Designing a minibinder against a DUF5071 domain-containing protein

The binder covered a mostly helical surface of the DUF5071 domain-containing protein from Brevibacillus reuszeri, where leucines, prolines and tyrosines lay among charged and polar side chains. The binder was a helical protein of 67 residues. All structures were computed, and each effect came from comparing modelled interfaces rather than from measurement.

Target sequence: MNETIEKLITIQDDYLHLLIQPQDKPYWDNAARVLARMDARRLEHHIPALLLWLQDMNWPGADTIARLLRTFGKPIIAPIQQILQDKDGTWIYWILSEVVKEWPFELVLQIKDELISLANCRLEEGIKEIVQEILQRHRLE

Starting binder: METLEEVYDRVVAAFPGLSPRQRRAKERRREGLVRASEGLSLEQAEALFEVVLRPYTEEEAEAAEAQ

This is the structural model for those sequences.
């Protein structure tokens, strides 16, 4: 497996999409391991597709992709802002708990308005609590 | 010299213990994945097929279930 991964990390960028949620779920974990070994800058155009992988944290590879997603910095902000305005509360919860909760102040500040909006809306129970935790941690309440 | 189709078939044949359902699934995806892989070297295509088609081992499946 490690030799196979090493052969794939140099694959041309045009083929990266083949490693994102490939074929059927049982095969996703191996693909996630390859992606996690790549320079995150190569994957910036694929951030929305990688965020879809966190719709269910029980999906194979989701933990690995979450770790990768924490490394993008500013390029991930606009895609996350779009998700925070979506109706999928479960997806929003996982994005907040797995990615945003681990952010430094500078990134959290960029989505302050979206977080305040979520704290004031009636959504799934876990969302309000985690939004308040994030805002309190960074003194943005 | 192997074609991409021959590489695909060789990789699938090397996976141990595929169920009939798993084998049919790999047969259904063959044309699409081979077509999408045109332009890769045979070495890269082999590695790609091994990654995206390899079933979980028993150890990996048990680790994931243990949470």
């Amino acid at each position: 497996m490690n030799e196979t991964i090493e052969k794939l990390i140099t694959i041309q960028d045009d083929y990266l999409h083949l490693l994102i949620q490939p074929q059927d779920k049982p095969y996703w974990d191996n693909a996630a391991r390859v992606l996690a070994r790549m320079d995150a800058r190569r994957l910036e155009h694929h951030i929305p597709a990688l965020l879809l992988w966190l719709q269910d944290m029980n999906w194979p590879g989701a933990d690995t992709i979450a770790r990768l997603l924490r490394t993008f910095g500013k390029p991930i902000i606009a895609p996350i802002q779009q998700i925070l305005q979506d109706k999928d509360g479960t997806w929003i919860y996982w994005i907040l708990s797995e990615v945003v909760k681990e952010w430094p102040f500078e990134l959290v500040l960029q989505i302050k308005d979206e977080l305040i909006s979520l704290a004031n809306c009636r959504l799934e129970e876990g969302i309000k609590e985690i939004v308040q935790e994030i805002l309190q941690r960074h003194r943005l309440e | 010299m192997e074609t991409l189709e021959e590489v695909y078939d060789r990789v699938v044949a090397a996976f141990p213990g595929l169920s009939p359902r798993q084998r049919r699934a790999k047969e259904r995806r063959r044309e699409g994945l081979v077509r999408a892989s045109e332009g890769l070297s045979l070495e890269q295509a082999e590695a790609l097929f091994e990654v995206v088609l390899r079933p979980y081992t028993e150890e990996e499946a048990e680790a994931a279930e243990a949470q």

At the start, the binder's third helix lay across target K7, L8, L18, L19, P22, N30, A31 and V34. Its second helix reached target L18, Q23, D24 and Y27, and the loop between the two met target I11 and Y15.

Mutant 1. A25G/L40G, when compared with the starting binder, produced much looser predicted binding. Binder A25, in the second helix, had made no steady contact, whereas the loop residue L40 had packed against target I11 and Y15. The mutant could not be placed on the target with confidence. Glycine removes side-chain packing and tends to destabilize helices, so either swap could have contributed.

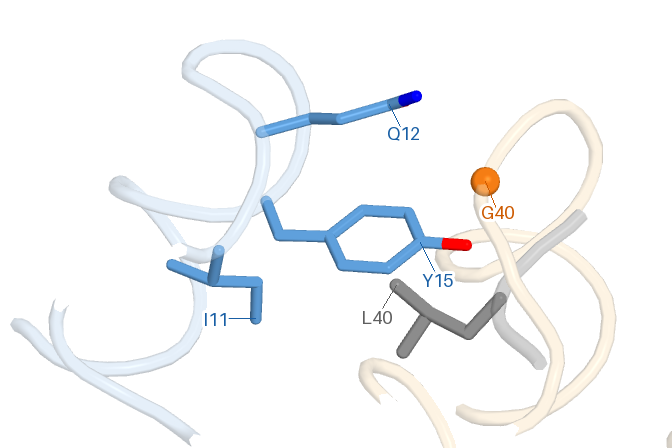
L40G beside target I11, Q12 and Y15, with the old side chain in gray, the new in orange and target residues in blue. Dashes in these pictures mark polar contacts in a single prediction; the description keeps to bonds found in a majority of the models.

Mutant 2. Set against the starting design, V51Y was predicted to bind more weakly. Binder V51, in the third helix, had nestled among target L8, N30, A31 and V34. With tyrosine there, no reliable arrangement emerged, which suggested that this largely nonpolar hollow was too small for an aromatic ring.

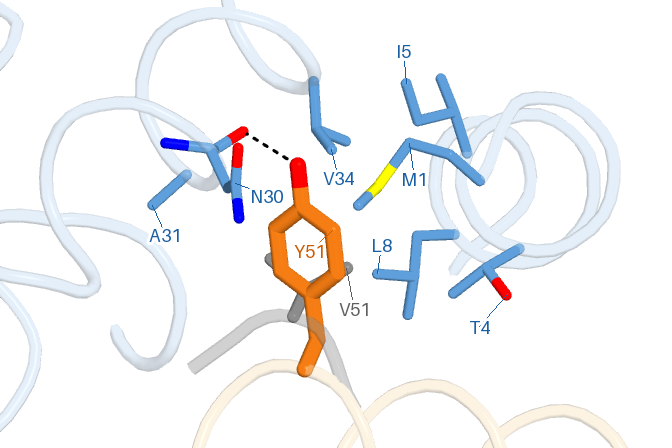
V51Y with target L8, N30, A31 and V34.

Mutant 3. L40F amounted to a large downgrade in predicted binding. Phenylalanine kept the hydrophobic character of the leucine that had rested on target I11 and Y15, yet the complex became uncertain. Shape evidently mattered too, and a rigid, flat ring may have fitted poorly where a branched chain had sat.

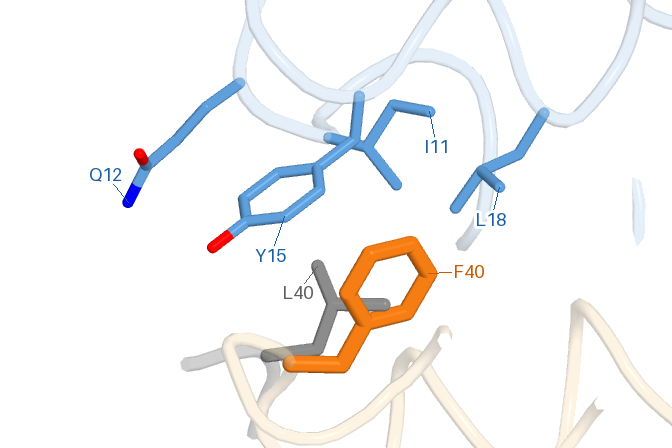
L40F with target I11, Q12, Y15 and L18.

Mutant 4. L40E in the binder greatly weakened modelled binding to the target. It put a charge where leucine had covered target I11 and Y15, and no dependable pose was found. Burying a carboxylate is costly, and the results at this position together suggested a need for both the shape and the nonpolar character of leucine.

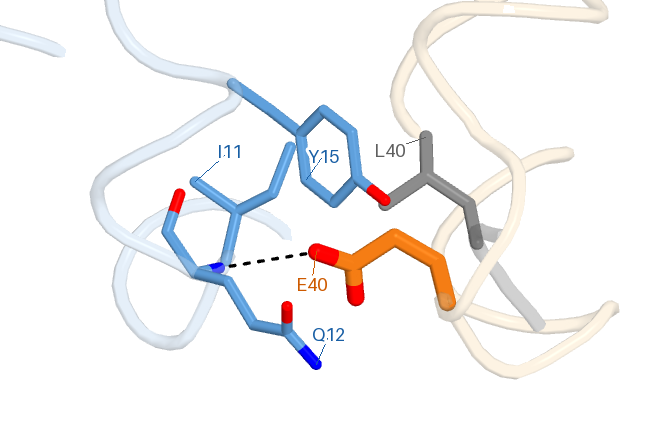
L40E with target I11, Q12 and Y15.

Mutant 5. E50Q, compared with the starting design, gave about equivalent predicted binding. Glutamine kept the hydrogen bond that this third-helix glutamate had made to target T4, so the charge seemed dispensable. Binder Y56, A64 and Q67 gained contacts with target Y27, P26 and K25, respectively, without clear benefit. The swap was not retained.

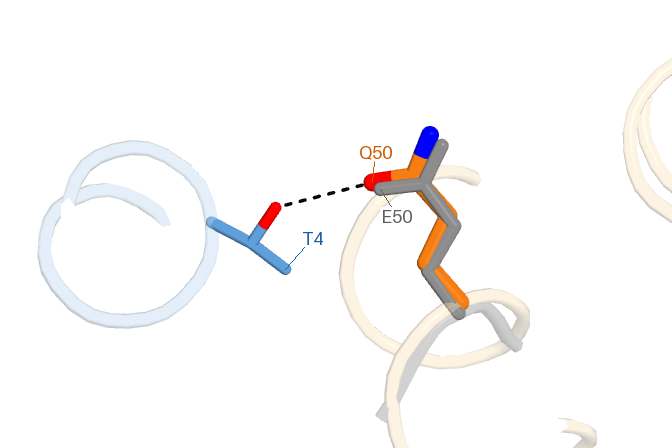
E50Q with target T4.

Mutant 6. The A47E variant was expected to bind more weakly than the starting design. Binder A47, in the third helix, had sat against target K7 and L8. Although glutamate might in principle pair with the lysine, the mutant had no convincing placement. A longer, charged side chain probably lacked room beside L8.

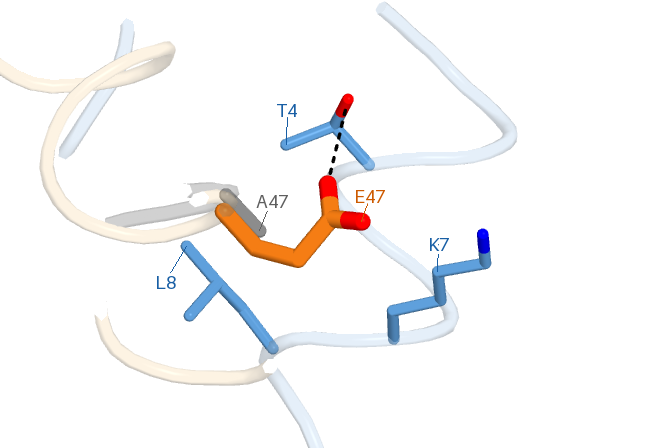
A47E with target T4, K7 and L8.

Mutant 7. K26Y/A36D was an upgrade in predicted binding and became the best design so far. Both swaps lay in the second helix. Binder K26 had hydrogen-bonded to target Y27, which the new tyrosine only grazed, while D36 packed against target L18 as alanine had. Binder R29 also lost its salt bridge to target D24. These contacts did not explain the gain, and neither swap could be credited alone. Both were carried forward.

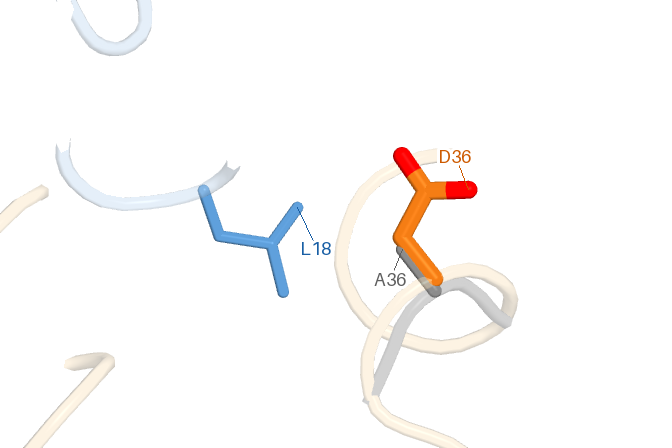
A36D with target L18.

Mutant 8. V52Y greatly weakened predicted binding relative to the best design so far. Binder V52, in the third helix, had packed against target P22. Tyrosine kept that contact, reached target Y27 and hydrogen-bonded to the backbone of target L18. Binder R29 regained its salt bridge, and binder Y56 formed hydrogen bonds to target D24 and Y27. However, binder L48 came away from target L18 and L19, and binder E43 lost its salt bridge to target K7. The ring seemed to have displaced the helix, at a cost the new polar contacts could not repay.

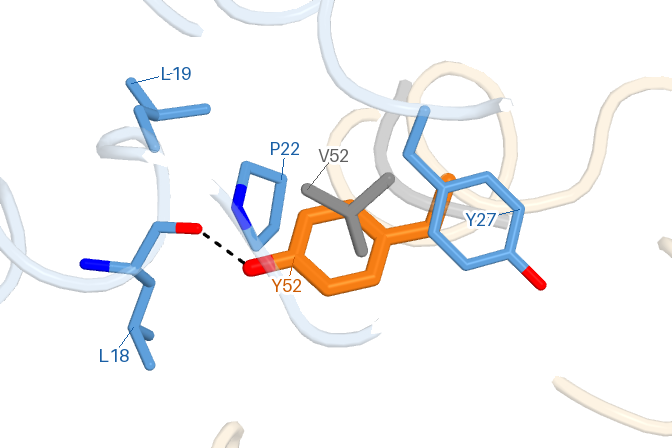
V52Y with target L18, L19, P22 and Y27.

Mutant 9. Q44Y/P55W produced much looser predicted binding than the best design so far. Binder Q44, in the third helix, had only brushed target K7, L8, T10 and I11, and the loop residue P55 had rested on target Y27. The mutant's position on the target was uncertain. Tryptophan added bulk and removed proline's backbone constraint, but its effect could not be separated from that of the tyrosine.

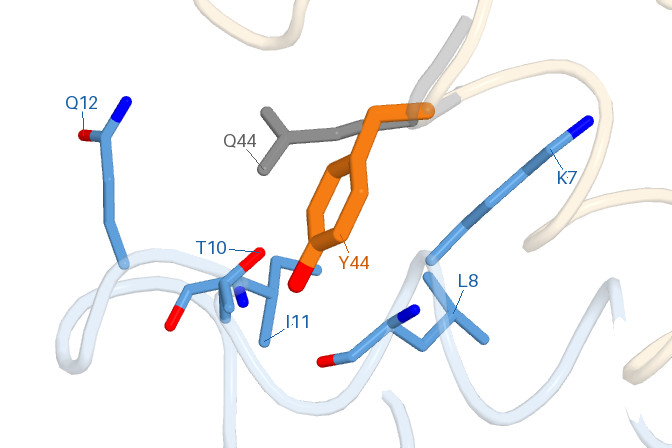
Q44Y with target K7, L8, T10, I11 and Q12, the mutant laid onto the earlier design's pose.

Mutant 10. Against the best design so far, R29E/V51I was predicted to bind more weakly. Binder R29, in the second helix, had packed against target Q23 and Y27 and hydrogen-bonded to the latter. Glutamate kept only the Q23 contact and brought a negative charge near target D24. Isoleucine preserved the contacts of V51 and added target T4. The charge reversal was a plausible cause, though crowding by isoleucine could not be excluded.

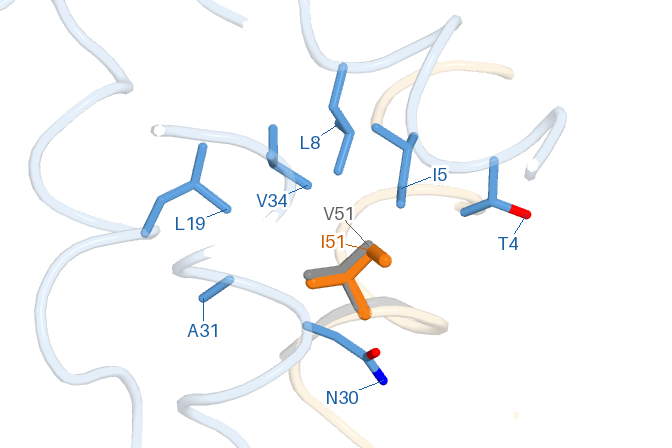
V51I with target T4, L8, N30, A31 and V34.

Mutant 11. E50P/V51I was a large downgrade in modelled binding. Binder E50 had hydrogen-bonded to target T4, and V51 had filled the hollow beside target L8, but the mutant yielded no trustworthy complex. Isoleucine had still reached that hollow in mutant 10, so suspicion fell on proline, which cannot donate a helical backbone hydrogen bond.

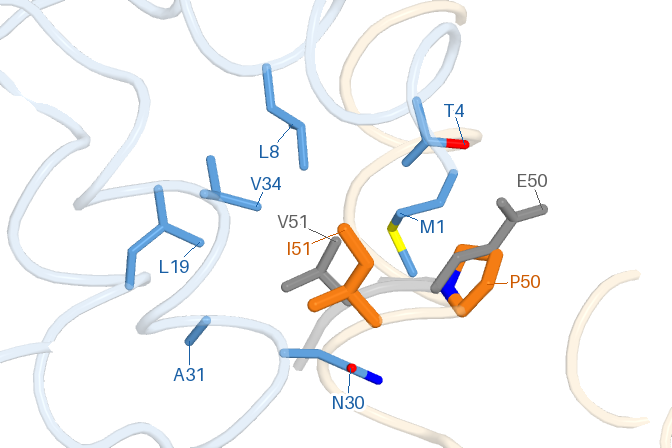
E50P/V51I with target M1, T4, L8, N30, A31 and V34.

Mutant 12. A64L in the binder's fourth helix weakened predicted binding. Alanine had made no steady contact, and leucine merely skimmed target D24, a poor partner for a hydrophobic side chain. Binder R29 also lost its hydrogen bond to target Y27, as in mutant 10, hinting that this bond was useful.

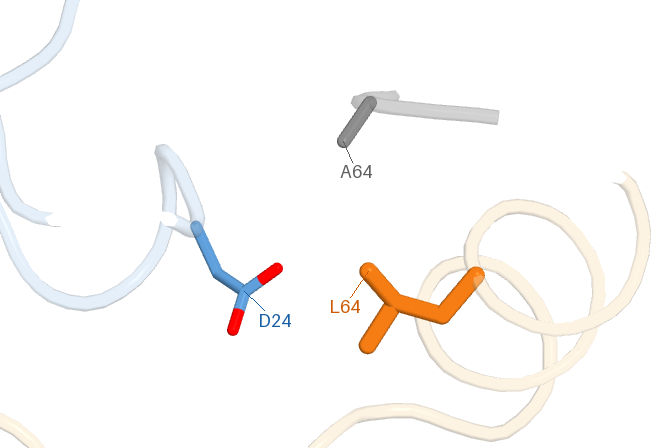
A64L with target D24, the old binder laid onto the new pose.

Mutant 13. L33P/E38D, compared with the best design so far, gave much looser predicted binding. Binder L33 had lightly touched target Q23, and the loop residue E38 had made a backbone hydrogen bond to target Y15. No credible pose remained. Aspartate could in principle keep a backbone bond, so proline in the second helix was the likelier cause, although neither swap was tested alone.

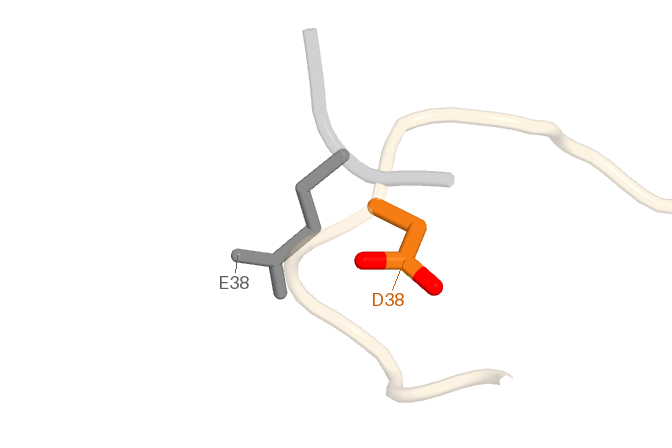
E38D, the mutant laid onto the earlier design's pose, with no target residue close enough to be drawn.

Mutant 14. The L48P/Y56F variant was expected to bind far more weakly than the best design so far. Binder L48 had packed against target L18 and L19, and the loop residue Y56 against target P26. The mutant could not be positioned reliably. Proline probably both removed hydrophobic packing and distorted the third helix.

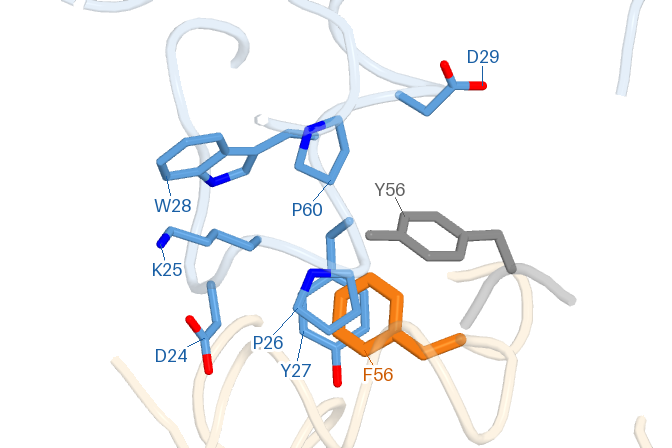
Y56F with target D24, P26, Y27, D29 and P60, the mutant laid onto the earlier design's pose.

Mutant 15. Y56F alone was a roughly neutral swap for predicted binding and was not kept. The ring exchanged its contact with target P26 for one with target N30, while binder R29 recovered its salt bridge to target D24 and lost its packing against target Y27. The tyrosine hydroxyl thus appeared unnecessary, which pointed to L48P as the damaging swap in mutant 14.

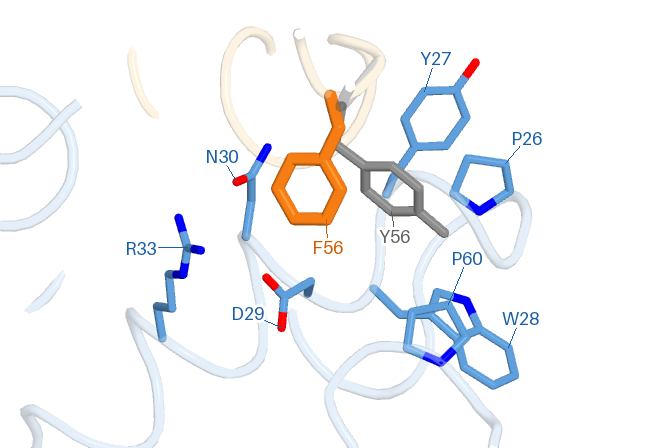
Y56F with target P26, Y27, D29 and N30.

Mutant 16. Y56S strengthened modelled binding and was carried forward in the new best design so far. Where tyrosine had packed against target P26, serine hydrogen-bonded to that residue's backbone through both its own backbone and its side chain. A small polar residue probably let the loop approach more closely than either aromatic ring had allowed.

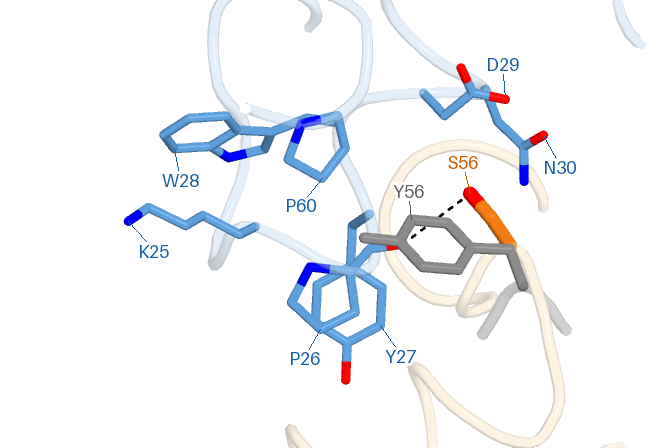
Y56S with target K25, P26, Y27, D29 and N30.

Mutant 17. S37T produced about the same predicted binding as the best design so far. Serine, in the second helix, had grazed target Y15, and threonine also brushed target L18. Binder R29, Q44 and L48 gained contacts with target Q23, I11 and L8, respectively. The extra methyl group was apparently tolerated but added little, and serine was kept.

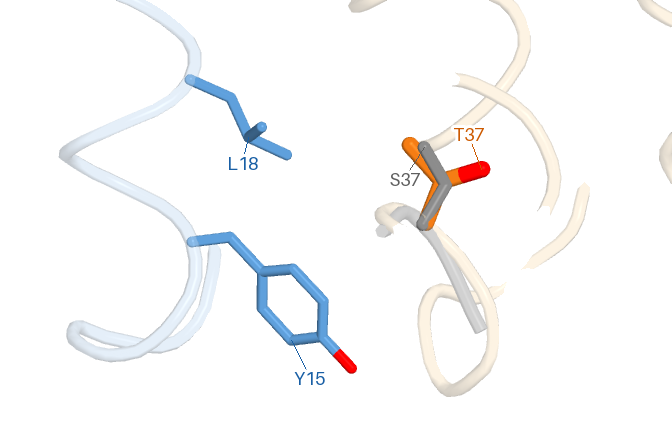
S37T with target Y15 and L18.

Mutant 18. The Q44F variant was predicted to bind more tightly than the best design so far, and replaced it. Phenylalanine turned glutamine's glancing contacts into packing against target K7, L8, T10 and I11. Binder L40 also gained a backbone hydrogen bond to target Y15, and binder R54 packed against target M1. The ring probably covered nonpolar surface that glutamine had left underused. The result of mutant 9 may therefore have reflected P55W or the tyrosine hydroxyl rather than ring size at position 44.

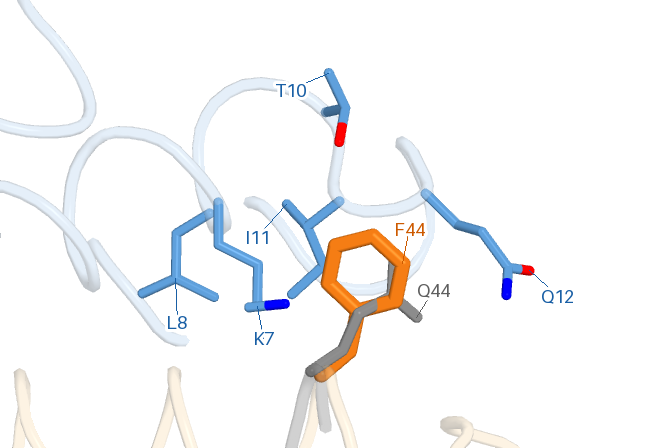
Q44F with target K7, L8, T10, I11 and Q12.

The best design overall carried K26Y/A36D/Q44F/Y56S. It had a confidently modelled interface and was predicted to bind far better than the starting binder.

Final binder: METLEEVYDRVVAAFPGLSPRQRRAYERRREGLVRDSEGLSLEFAEALFEVVLRPSTEEEAEAAEAQ

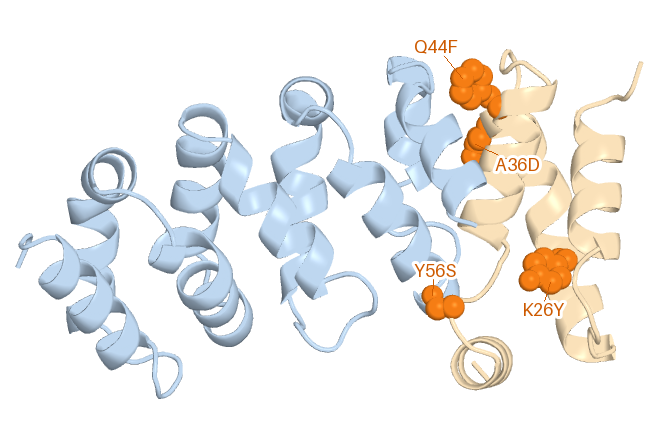
The final complex, with the target in pale blue, the binder in pale orange and side chains that differ from the start as orange spheres.

For this target, the predictions favored a closely fitted hydrophobic face on the binder's third helix. Phenylalanine at binder position 44 covered target K7, L8, T10 and I11, alanine at 47 sat against K7 and L8, and leucine at 48 met L18 and L19. Valines at 51 and 52 suited the hollow beside target L8 and the surface of target P22, while leucine at loop position 40 suited target I11 and Y15.

Around this face, the favored design used serine at binder position 56 to bond to the backbone of target P26, arginine at 29 to meet target Q23 and Y27, and glutamate at 43 to pair with target K7. Y26 and D36 helped as a pair, for reasons that remained unclear. The predictions argued against aromatic rings at binder positions 40, 51 and 52, glutamate at 40 or 47, leucine at 64 and, on the evidence of paired swaps, proline within the contacting helices.